A nanobody against a DUF4279 protein, mutation by mutation

The surface this nanobody covers is a stretch of beta strands and neighbouring loops on a DUF4279 domain-containing protein from Bacillales. Aromatic and aliphatic side chains lie among charged ones on the strands, and the loops carry many acidic residues.

Target sequence: MEKPTTNIRSYFCVFGDNFPLDEFTQKIAITPTETRTKGALYTIGKTQHESYTSSWTYEIDDQRTSDPTLQINELIDIFTNKVNIINHFKKKYKLQCKIAVILVFPETSGLFINQKLIKFAYDTDSEYDIDIYRDEI

Starting nanobody: EVQLVESGGGLVQPGGSLRLSCTASGMKPGFLGMGWYRQAPGNQRELAATISSNGGTNYADSVKGRFTISRDKNTVYLQMNSLKPEDTAVYYCHLLYHYPMIGPVDYWGQGTQVTVSS

The predicted pose of the binder on its target:
Amino acid sequence: MEKPTTNIRSYFCVFGDNFPLDEFTQKIAITPTETRTKGALYTIGKTQHESYTSSWTYEIDDQRTSDPTLQINELIDIFTNKVNIINHFKKKYKLQCKIAVILVFPETSGLFINQKLIKFAYDTDSEYDIDIYRDEI
Amino acid sequence: EVQLVESGGGLVQPGGSLRLSCTASGMKPGFLGMGWYRQAPGNQRELAATISSNGGTNYADSVKGRFTISRDKNTVYLQMNSLKPEDTAVYYCHLLYHYPMIGPVDYWGQGTQVTVSS
């Protein structure tokens, strides 16, 4: 049985201490895959974790490709026309952004960050957070 | 809440076989890897076999060629053949999962005893 299996996950995250999550969701018109509220408790593993900040996360559906470059480009395309909204909230509420990529080797295709991805990160003052895991996890 | 449910341990004679299984319940897709570590009395816990989310496998040298790890969705299996007394240990299921804004989180099973003796 052949099914698409990704060895990559990627998500865009906006976060900060004073983050109006519902207002942001309404204005950006994108439903997040997860939000967390500063100070709220979440069960992770066998422990509860208190969120140190509020966060708004959109993780792209990873079932369509195993190519990290294609997945990240699809993720960013969702937000390309939203840069002004993102930056308005970032400035007003002192938020930060990141583009996270989780890679599980031994994929050898590499990761190509093209000028579109560089421009989006520059325009939103976002950082790439790339976690790489080998087969010996 | 994520839970690991293990089965398949027991007592077996040298040269025998056992199959361990471990099912991760309560988790979303996107785990990084699963596998087994083992701990014999007086020793530190050591890797026996792991399988990553992309299907890559890793084995301790002492079990290569005798143990085979495989995965079906959220369940991981360890087929242990040609068992030796030195394989006697508690085998712990392990899961590594990435949580947004937190990073990697380890989950461990309760352990299942494998005893290889005449």

All structures here, and all judgments of whether a mutation helps or harms binding, are computed rather than measured. Residues are numbered sequentially along each chain, not by an antibody scheme. Each mutant is made from and compared with the baseline, the best design so far.

The first mutation is Leu96Ser in CDR3, where the leucine rests against target Tyr133 and Ile137. The mutant scores level with the baseline, and leucine stays. Serine makes no lasting contact with the target, which suggests that the leucine's packing contributes little.

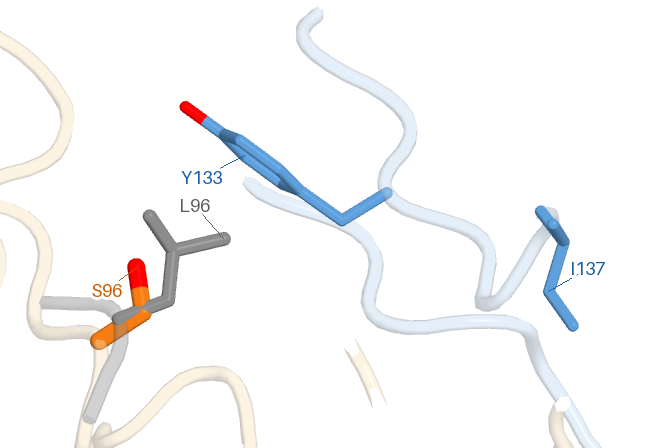
Leu96Ser beside target Tyr133 and Ile137, with the old side chain in gray, the new one in orange and target residues in blue. Here and below, any dashes link polar atoms that lie close in one sampled model; the text goes by what most predictions agree on, which may be fewer bonds.

Gly56Ala adds a methyl group to a CDR2 residue that only grazes target Asp135. The score is essentially unchanged, so glycine remains. Alanine finds no steady partner, as might be expected at the rim of an interface.

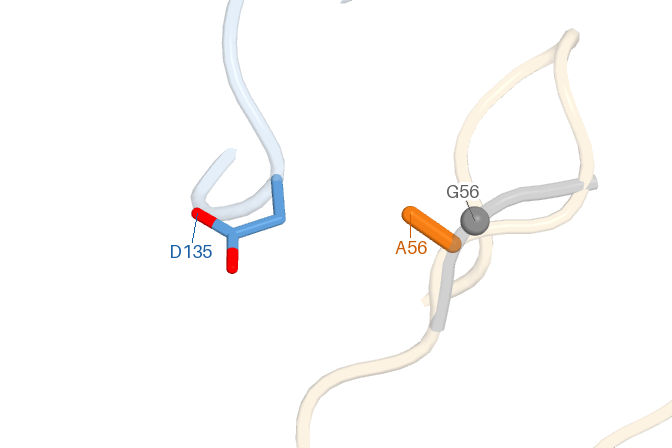
Gly56Ala near target Asp135.

His98Tyr changes a CDR3 histidine that hydrogen-bonds to target Tyr11, lies against target Ile102 and bonds through its backbone to target Arg9. This mutant scores far above the baseline and replaces it. Tyrosine keeps all those interactions and also packs against Arg9 and Tyr11. Its larger ring probably fills the site better while still offering a polar group.

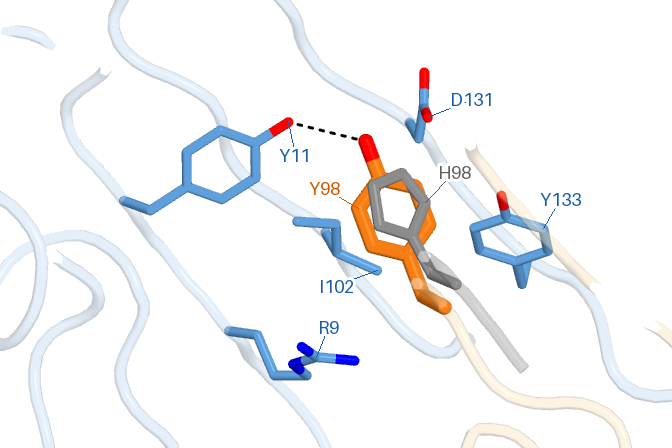
His98Tyr among target Arg9, Tyr11, Ile102, Asp131 and Tyr133.

Tyr98Arg exchanges that ring, seated against target Arg9, Tyr11 and Ile102, for a flexible, positive side chain. The result falls far below the baseline, and tyrosine is kept. No reliable placement of the nanobody emerges, so there are no contacts to interpret. Losing the ring and putting a positive charge beside Arg9 are both plausible causes.

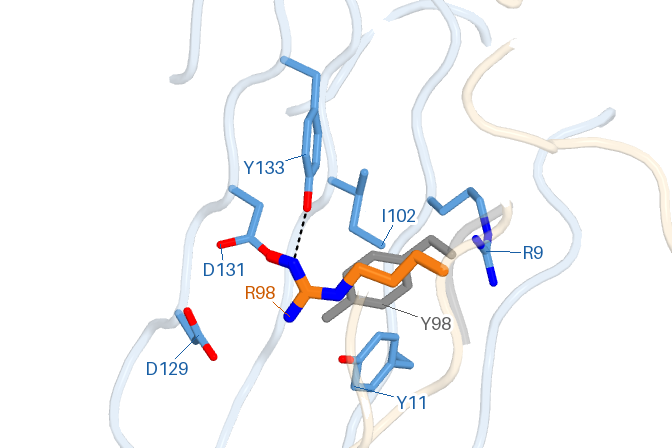
Tyr98Arg with target Arg9, Tyr11, Ile102 and nearby residues.

Ser52Leu and Asn54Ala come together in CDR2. The serine only brushes target Val104 and Ile137, while the asparagine touches target Asn7, Val104 and Glu107 and hydrogen-bonds to the Val104 backbone. The pair scores above the baseline, and both are carried forward. Leu52 packs against target Val104, Arg134 and Ile137, and Ala54 against target Val104 and Pro106, although binder Pro104 loses touch with target Tyr133. Added nonpolar contact may explain the gain, but this mutant cannot divide the credit between the mutations.

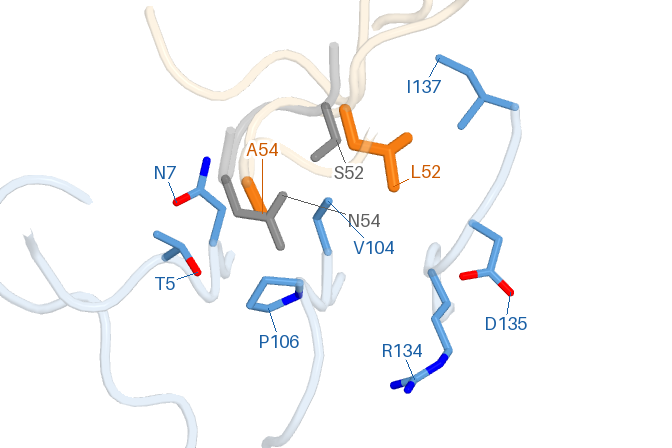
Ser52Leu and Asn54Ala with target residues including Asn7, Val104, Pro106, Arg134 and Ile137.

Ile102Arg alters the binder's own Ile102, a CDR3 residue lying against target Arg36, Ile44 and His49. It scores below the baseline and is dropped. Arginine still reaches Ile44 and His49, even hydrogen-bonding to the latter, but the Arg36 contact goes, as does the bond from binder Tyr107 to the target Gly45 backbone. A positive side chain probably suits the neighbourhood of Arg36 poorly.

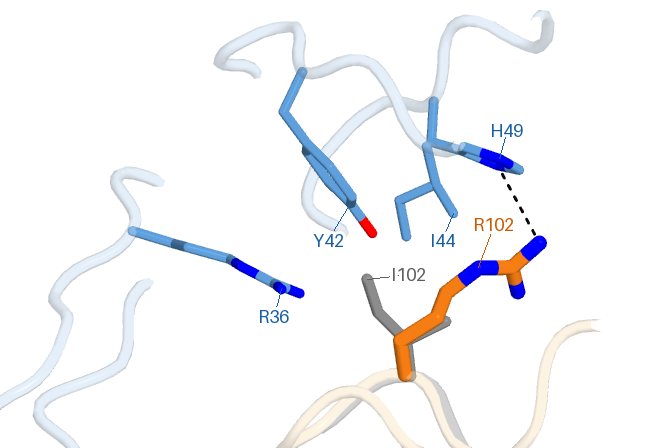
Binder Ile102Arg beside target Arg36, Tyr42, Ile44 and His49.

In CDR1, Pro29Arg replaces a proline that makes only glancing contact with target Asp62 and Gln63. The mutant scores far above the baseline and becomes the new one. Arginine forms a salt bridge with target Glu59, hydrogen-bonds to the backbone of target Glu59 and Ile60, and packs against target Arg9, Glu59 and Asp62. Elsewhere, binder Gly30 gains a backbone bond to Asp62, and binder Ala54 and Pro104 meet target Glu107 and Tyr133, respectively. The likely reason is that a long, positive side chain engages an acidic patch that proline could hardly reach.

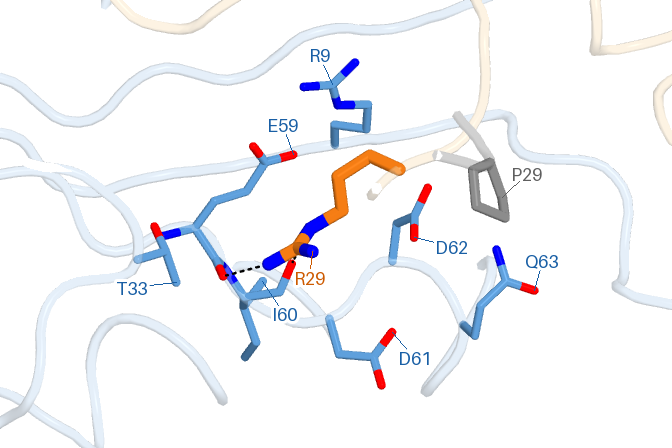
Pro29Arg with target Arg9, Thr33 and the stretch from Glu59 to Gln63.

Ser53Gly removes a CDR2 hydroxyl that hydrogen-bonds to the backbone of target Thr6. The score drops below the baseline, so serine stays. Glycine merely skims target Val104, and binder Gly30, Thr50 and Ala54 lose interactions with target Arg9, Ile137 and Glu107, respectively. The missing bond and glycine's flexibility may together loosen this region.

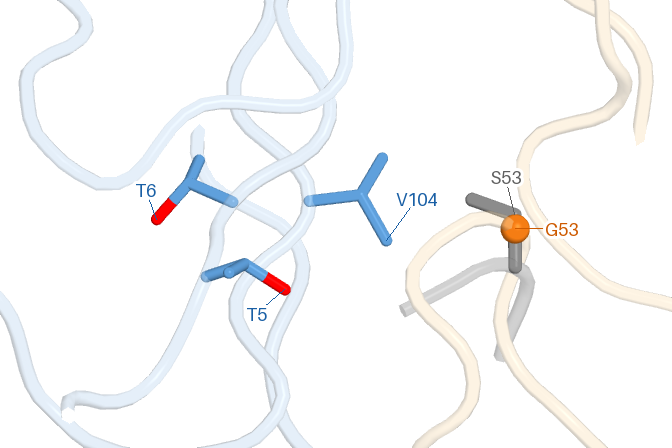
Ser53Gly near target Thr5, Thr6 and Val104.

Leu52Trp and Tyr99Trp change two loops at once. The leucine sits against target Val104, Arg134 and Ile137, and the CDR3 tyrosine against target Ile44. This mutant scores below the baseline, and neither mutation is kept. The nanobody docks differently, with Trp52 against target Phe15 and Gln96 and Trp99 lacking a stable partner. The added bulk may not fit the original arrangement, though either tryptophan could be responsible.

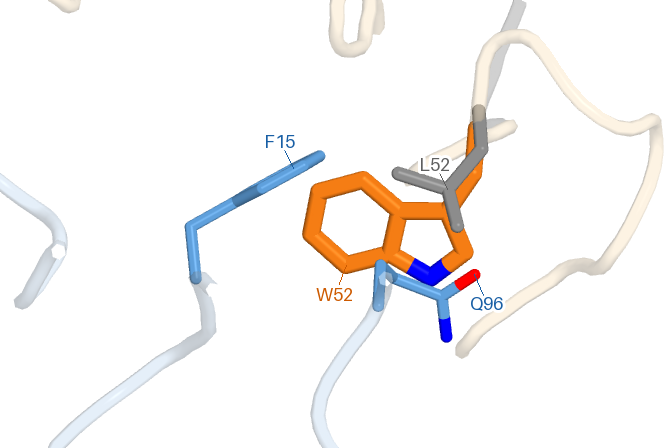
Leu52Trp with target Phe15 and Gln96, the old binder laid onto the new pose.

Ile102Thr puts a smaller, polar residue where the binder's isoleucine meets target Arg36, Ile44 and His49. It lands far below the baseline and is discarded. Threonine hydrogen-bonds to Arg36 and still touches Ile44, and CDR2 gains bonds to target Asn7 and Arg64. However, binder Arg29 loses its bonds to the target backbone and its contact with Asp62. As with arginine at position 102, a new hydrogen bond apparently cannot replace nonpolar character.

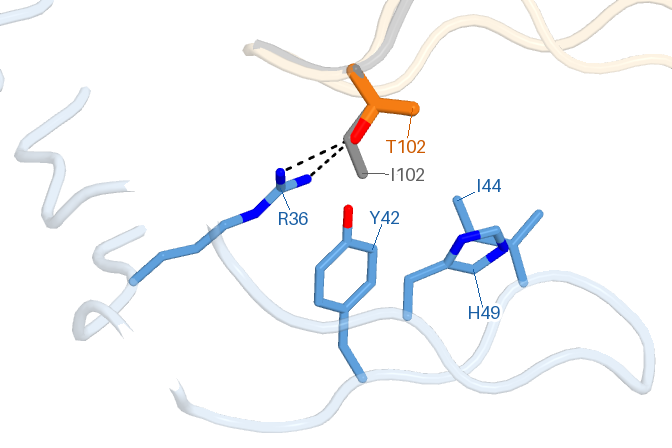
Binder Ile102Thr beside target Arg36, Tyr42, Ile44 and His49.

Ala54Asn restores the starting residue where alanine now touches target Val104 and Glu107. The reversion scores below the baseline, so alanine remains. Asparagine keeps the Val104 contact and bonds to target Arg64 and the Thr5 backbone. Meanwhile binder Arg29 loses its bonds to the target backbone and its Asp62 contact, pairing with target Glu34 close to the like-charged Arg9. This isolates a benefit of alanine in the present background, perhaps because asparagine shifts how CDR1 sits.

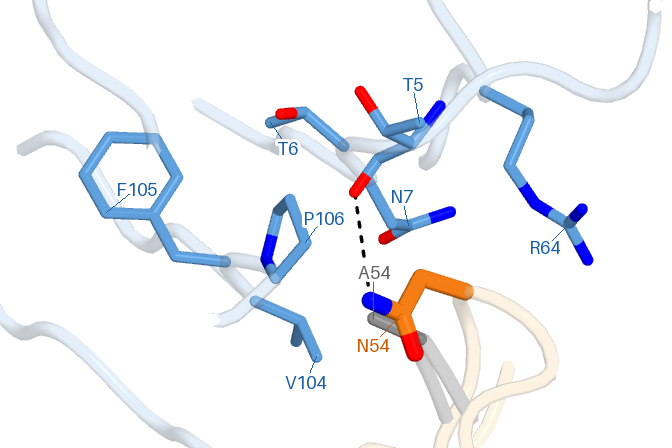
Ala54Asn with target residues including Thr5, Asn7, Arg64 and Val104.

Ile102Val trims one carbon from the binder side chain facing target Arg36, Ile44 and His49. The mutant scores about even with the baseline, which keeps isoleucine. Valine holds only the Ile44 contact, and that seems sufficient. Because valine and threonine are nearly the same shape, their contrast points to polarity, more than size, as threonine's problem.

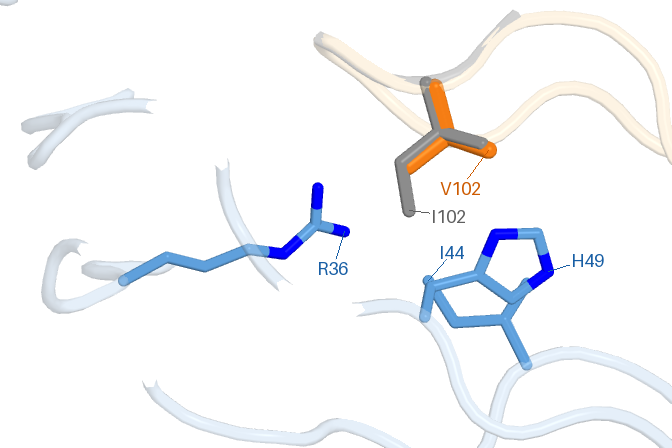
Binder Ile102Val beside target Arg36, Ile44 and His49.

Met101Gly strips the side chain from a CDR3 residue that nestles against target Cys13, Phe15 and Ser55 and bonds through its backbone to target Tyr11. Its score is far below the baseline, and methionine is retained. The nanobody settles in another orientation, with the glycine backbone bonded to target Glu59. Methionine probably acts as a hydrophobic anchor, and glycine may also make the loop too mobile.

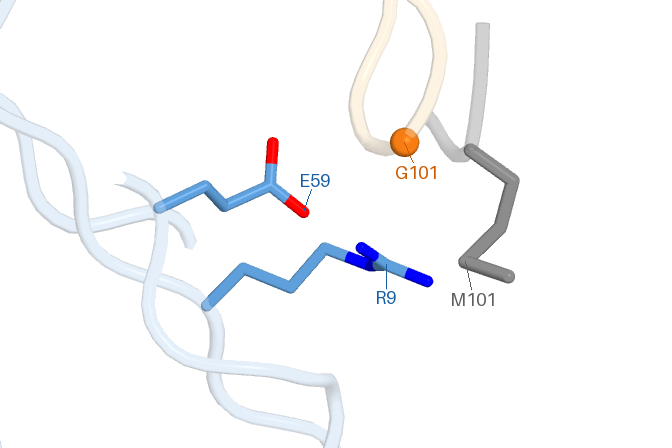
Met101Gly with target Arg9 and Glu59, the old binder laid onto the new pose.

Next door, Pro100Asn replaces a proline that lies on target Tyr11 and Thr57 and makes a backbone hydrogen bond to target Arg36. The mutant scores below the baseline and is set aside. Asparagine keeps the Tyr11 and Arg36 interactions and bonds to target Glu59, but gives up Thr57. Binder Arg29 and Ser53 also lose their bonds to target Ile60 and Thr6, respectively. Proline's rigid ring may hold a loop shape that suits the wider interface.

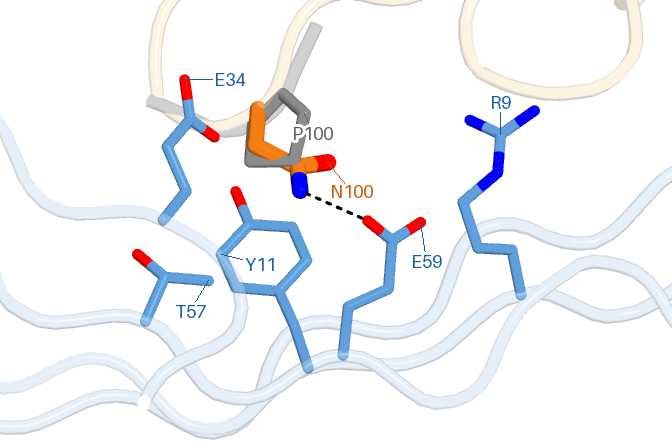
Pro100Asn among target Arg9, Tyr11, Glu34, Thr57 and Glu59.

Gly33His introduces a ring at a CDR1 position in faint contact with target Ile137. It scores far below the baseline, so glycine stays. Histidine scarcely reaches target Val104, while binder Tyr37 and Thr50 lose their hold on Ile137 and binder Ser53 loses its bond to target Thr6. The ring probably crowds its neighbours while adding little itself.

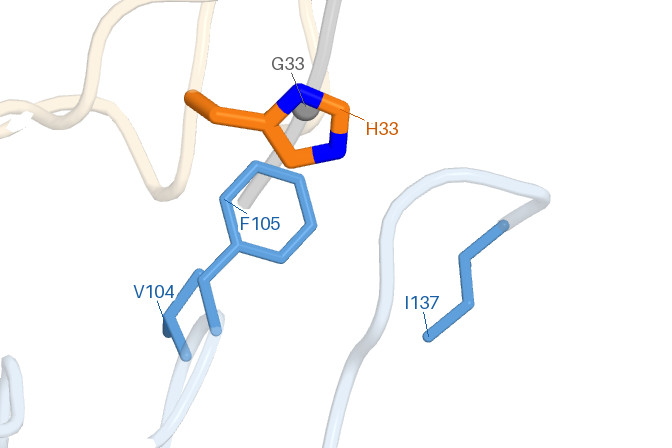
Gly33His near target Val104, Phe105 and Ile137.

Tyr98Phe removes only the hydroxyl from the tyrosine that packs against target Arg9, Tyr11 and Ile102 and hydrogen-bonds to Tyr11. The mutant comes in far below the baseline, and tyrosine remains. The binding arrangement changes, leaving phenylalanine among target Tyr11, Cys13, Phe15, Lys98, Ala100 and Asp129. Taken with histidine and arginine, this suggests that the site prefers a ring that can also form a hydrogen bond.

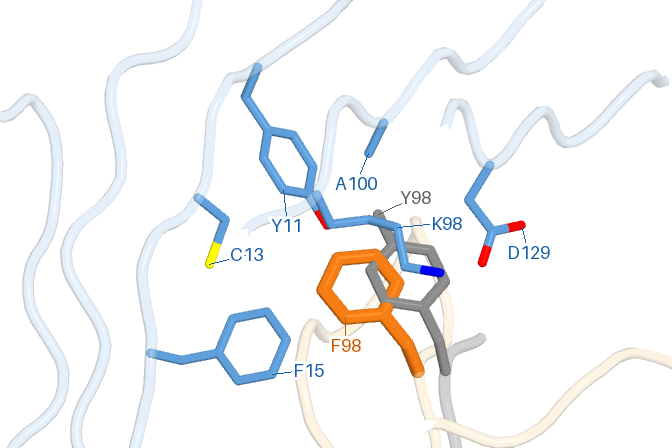
Binder Tyr98Phe with target Tyr11, Cys13, Phe15 and nearby residues, the old binder laid onto the new pose.

The best design carries Pro29Arg, Ser52Leu, Asn54Ala and His98Tyr. It scores far above the starting nanobody, and its interface is predicted with confidence.

Final nanobody: EVQLVESGGGLVQPGGSLRLSCTASGMKRGFLGMGWYRQAPGNQRELAATILSAGGTNYADSVKGRFTISRDKNTVYLQMNSLKPEDTAVYYCHLLYYYPMIGPVDYWGQGTQVTVSS

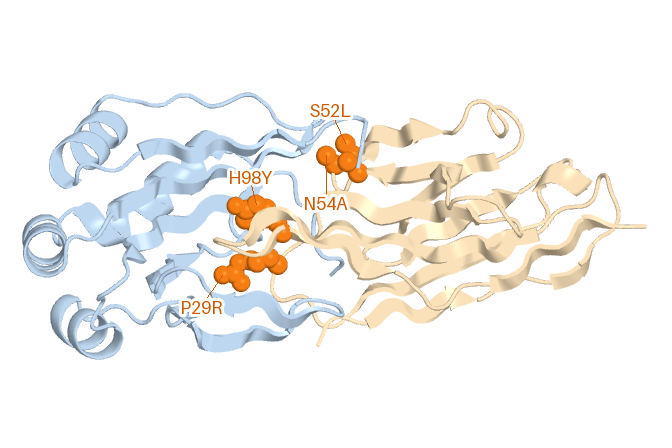
The whole final complex, with the target in pale blue, the binder in pale orange and side chains that differ from the start as orange spheres.

Against this target, the predictions favor a CDR3 anchored on the strands. That means binder Tyr98 offering both ring and hydroxyl to target Tyr11, binder Pro100 on target Tyr11 and Thr57, and binder Met101 against target Cys13 and Phe15. Binder position 102 does best with nonpolar isoleucine or valine beside target Ile44. In CDR1, the predictions favor arginine at 29, reaching target Glu59 and Asp62, and glycine at 33. In CDR2, they favor leucine at 52 together with alanine at 54 around target Val104, with Ser53 between them bonding to the target backbone. Binder positions 56 and 96 tolerate the small residues tried.

The predictions disfavor polar or positive side chains at binder position 102, bulk at 33, glycine at 53 or 101, asparagine at 54 or 100, arginine or phenylalanine at 98, and paired tryptophans at 52 and 99. Several lower-scoring mutants gain a hydrogen bond locally while losing contacts in another loop or further along the same one, so a new contact is best weighed against what happens across the whole interface.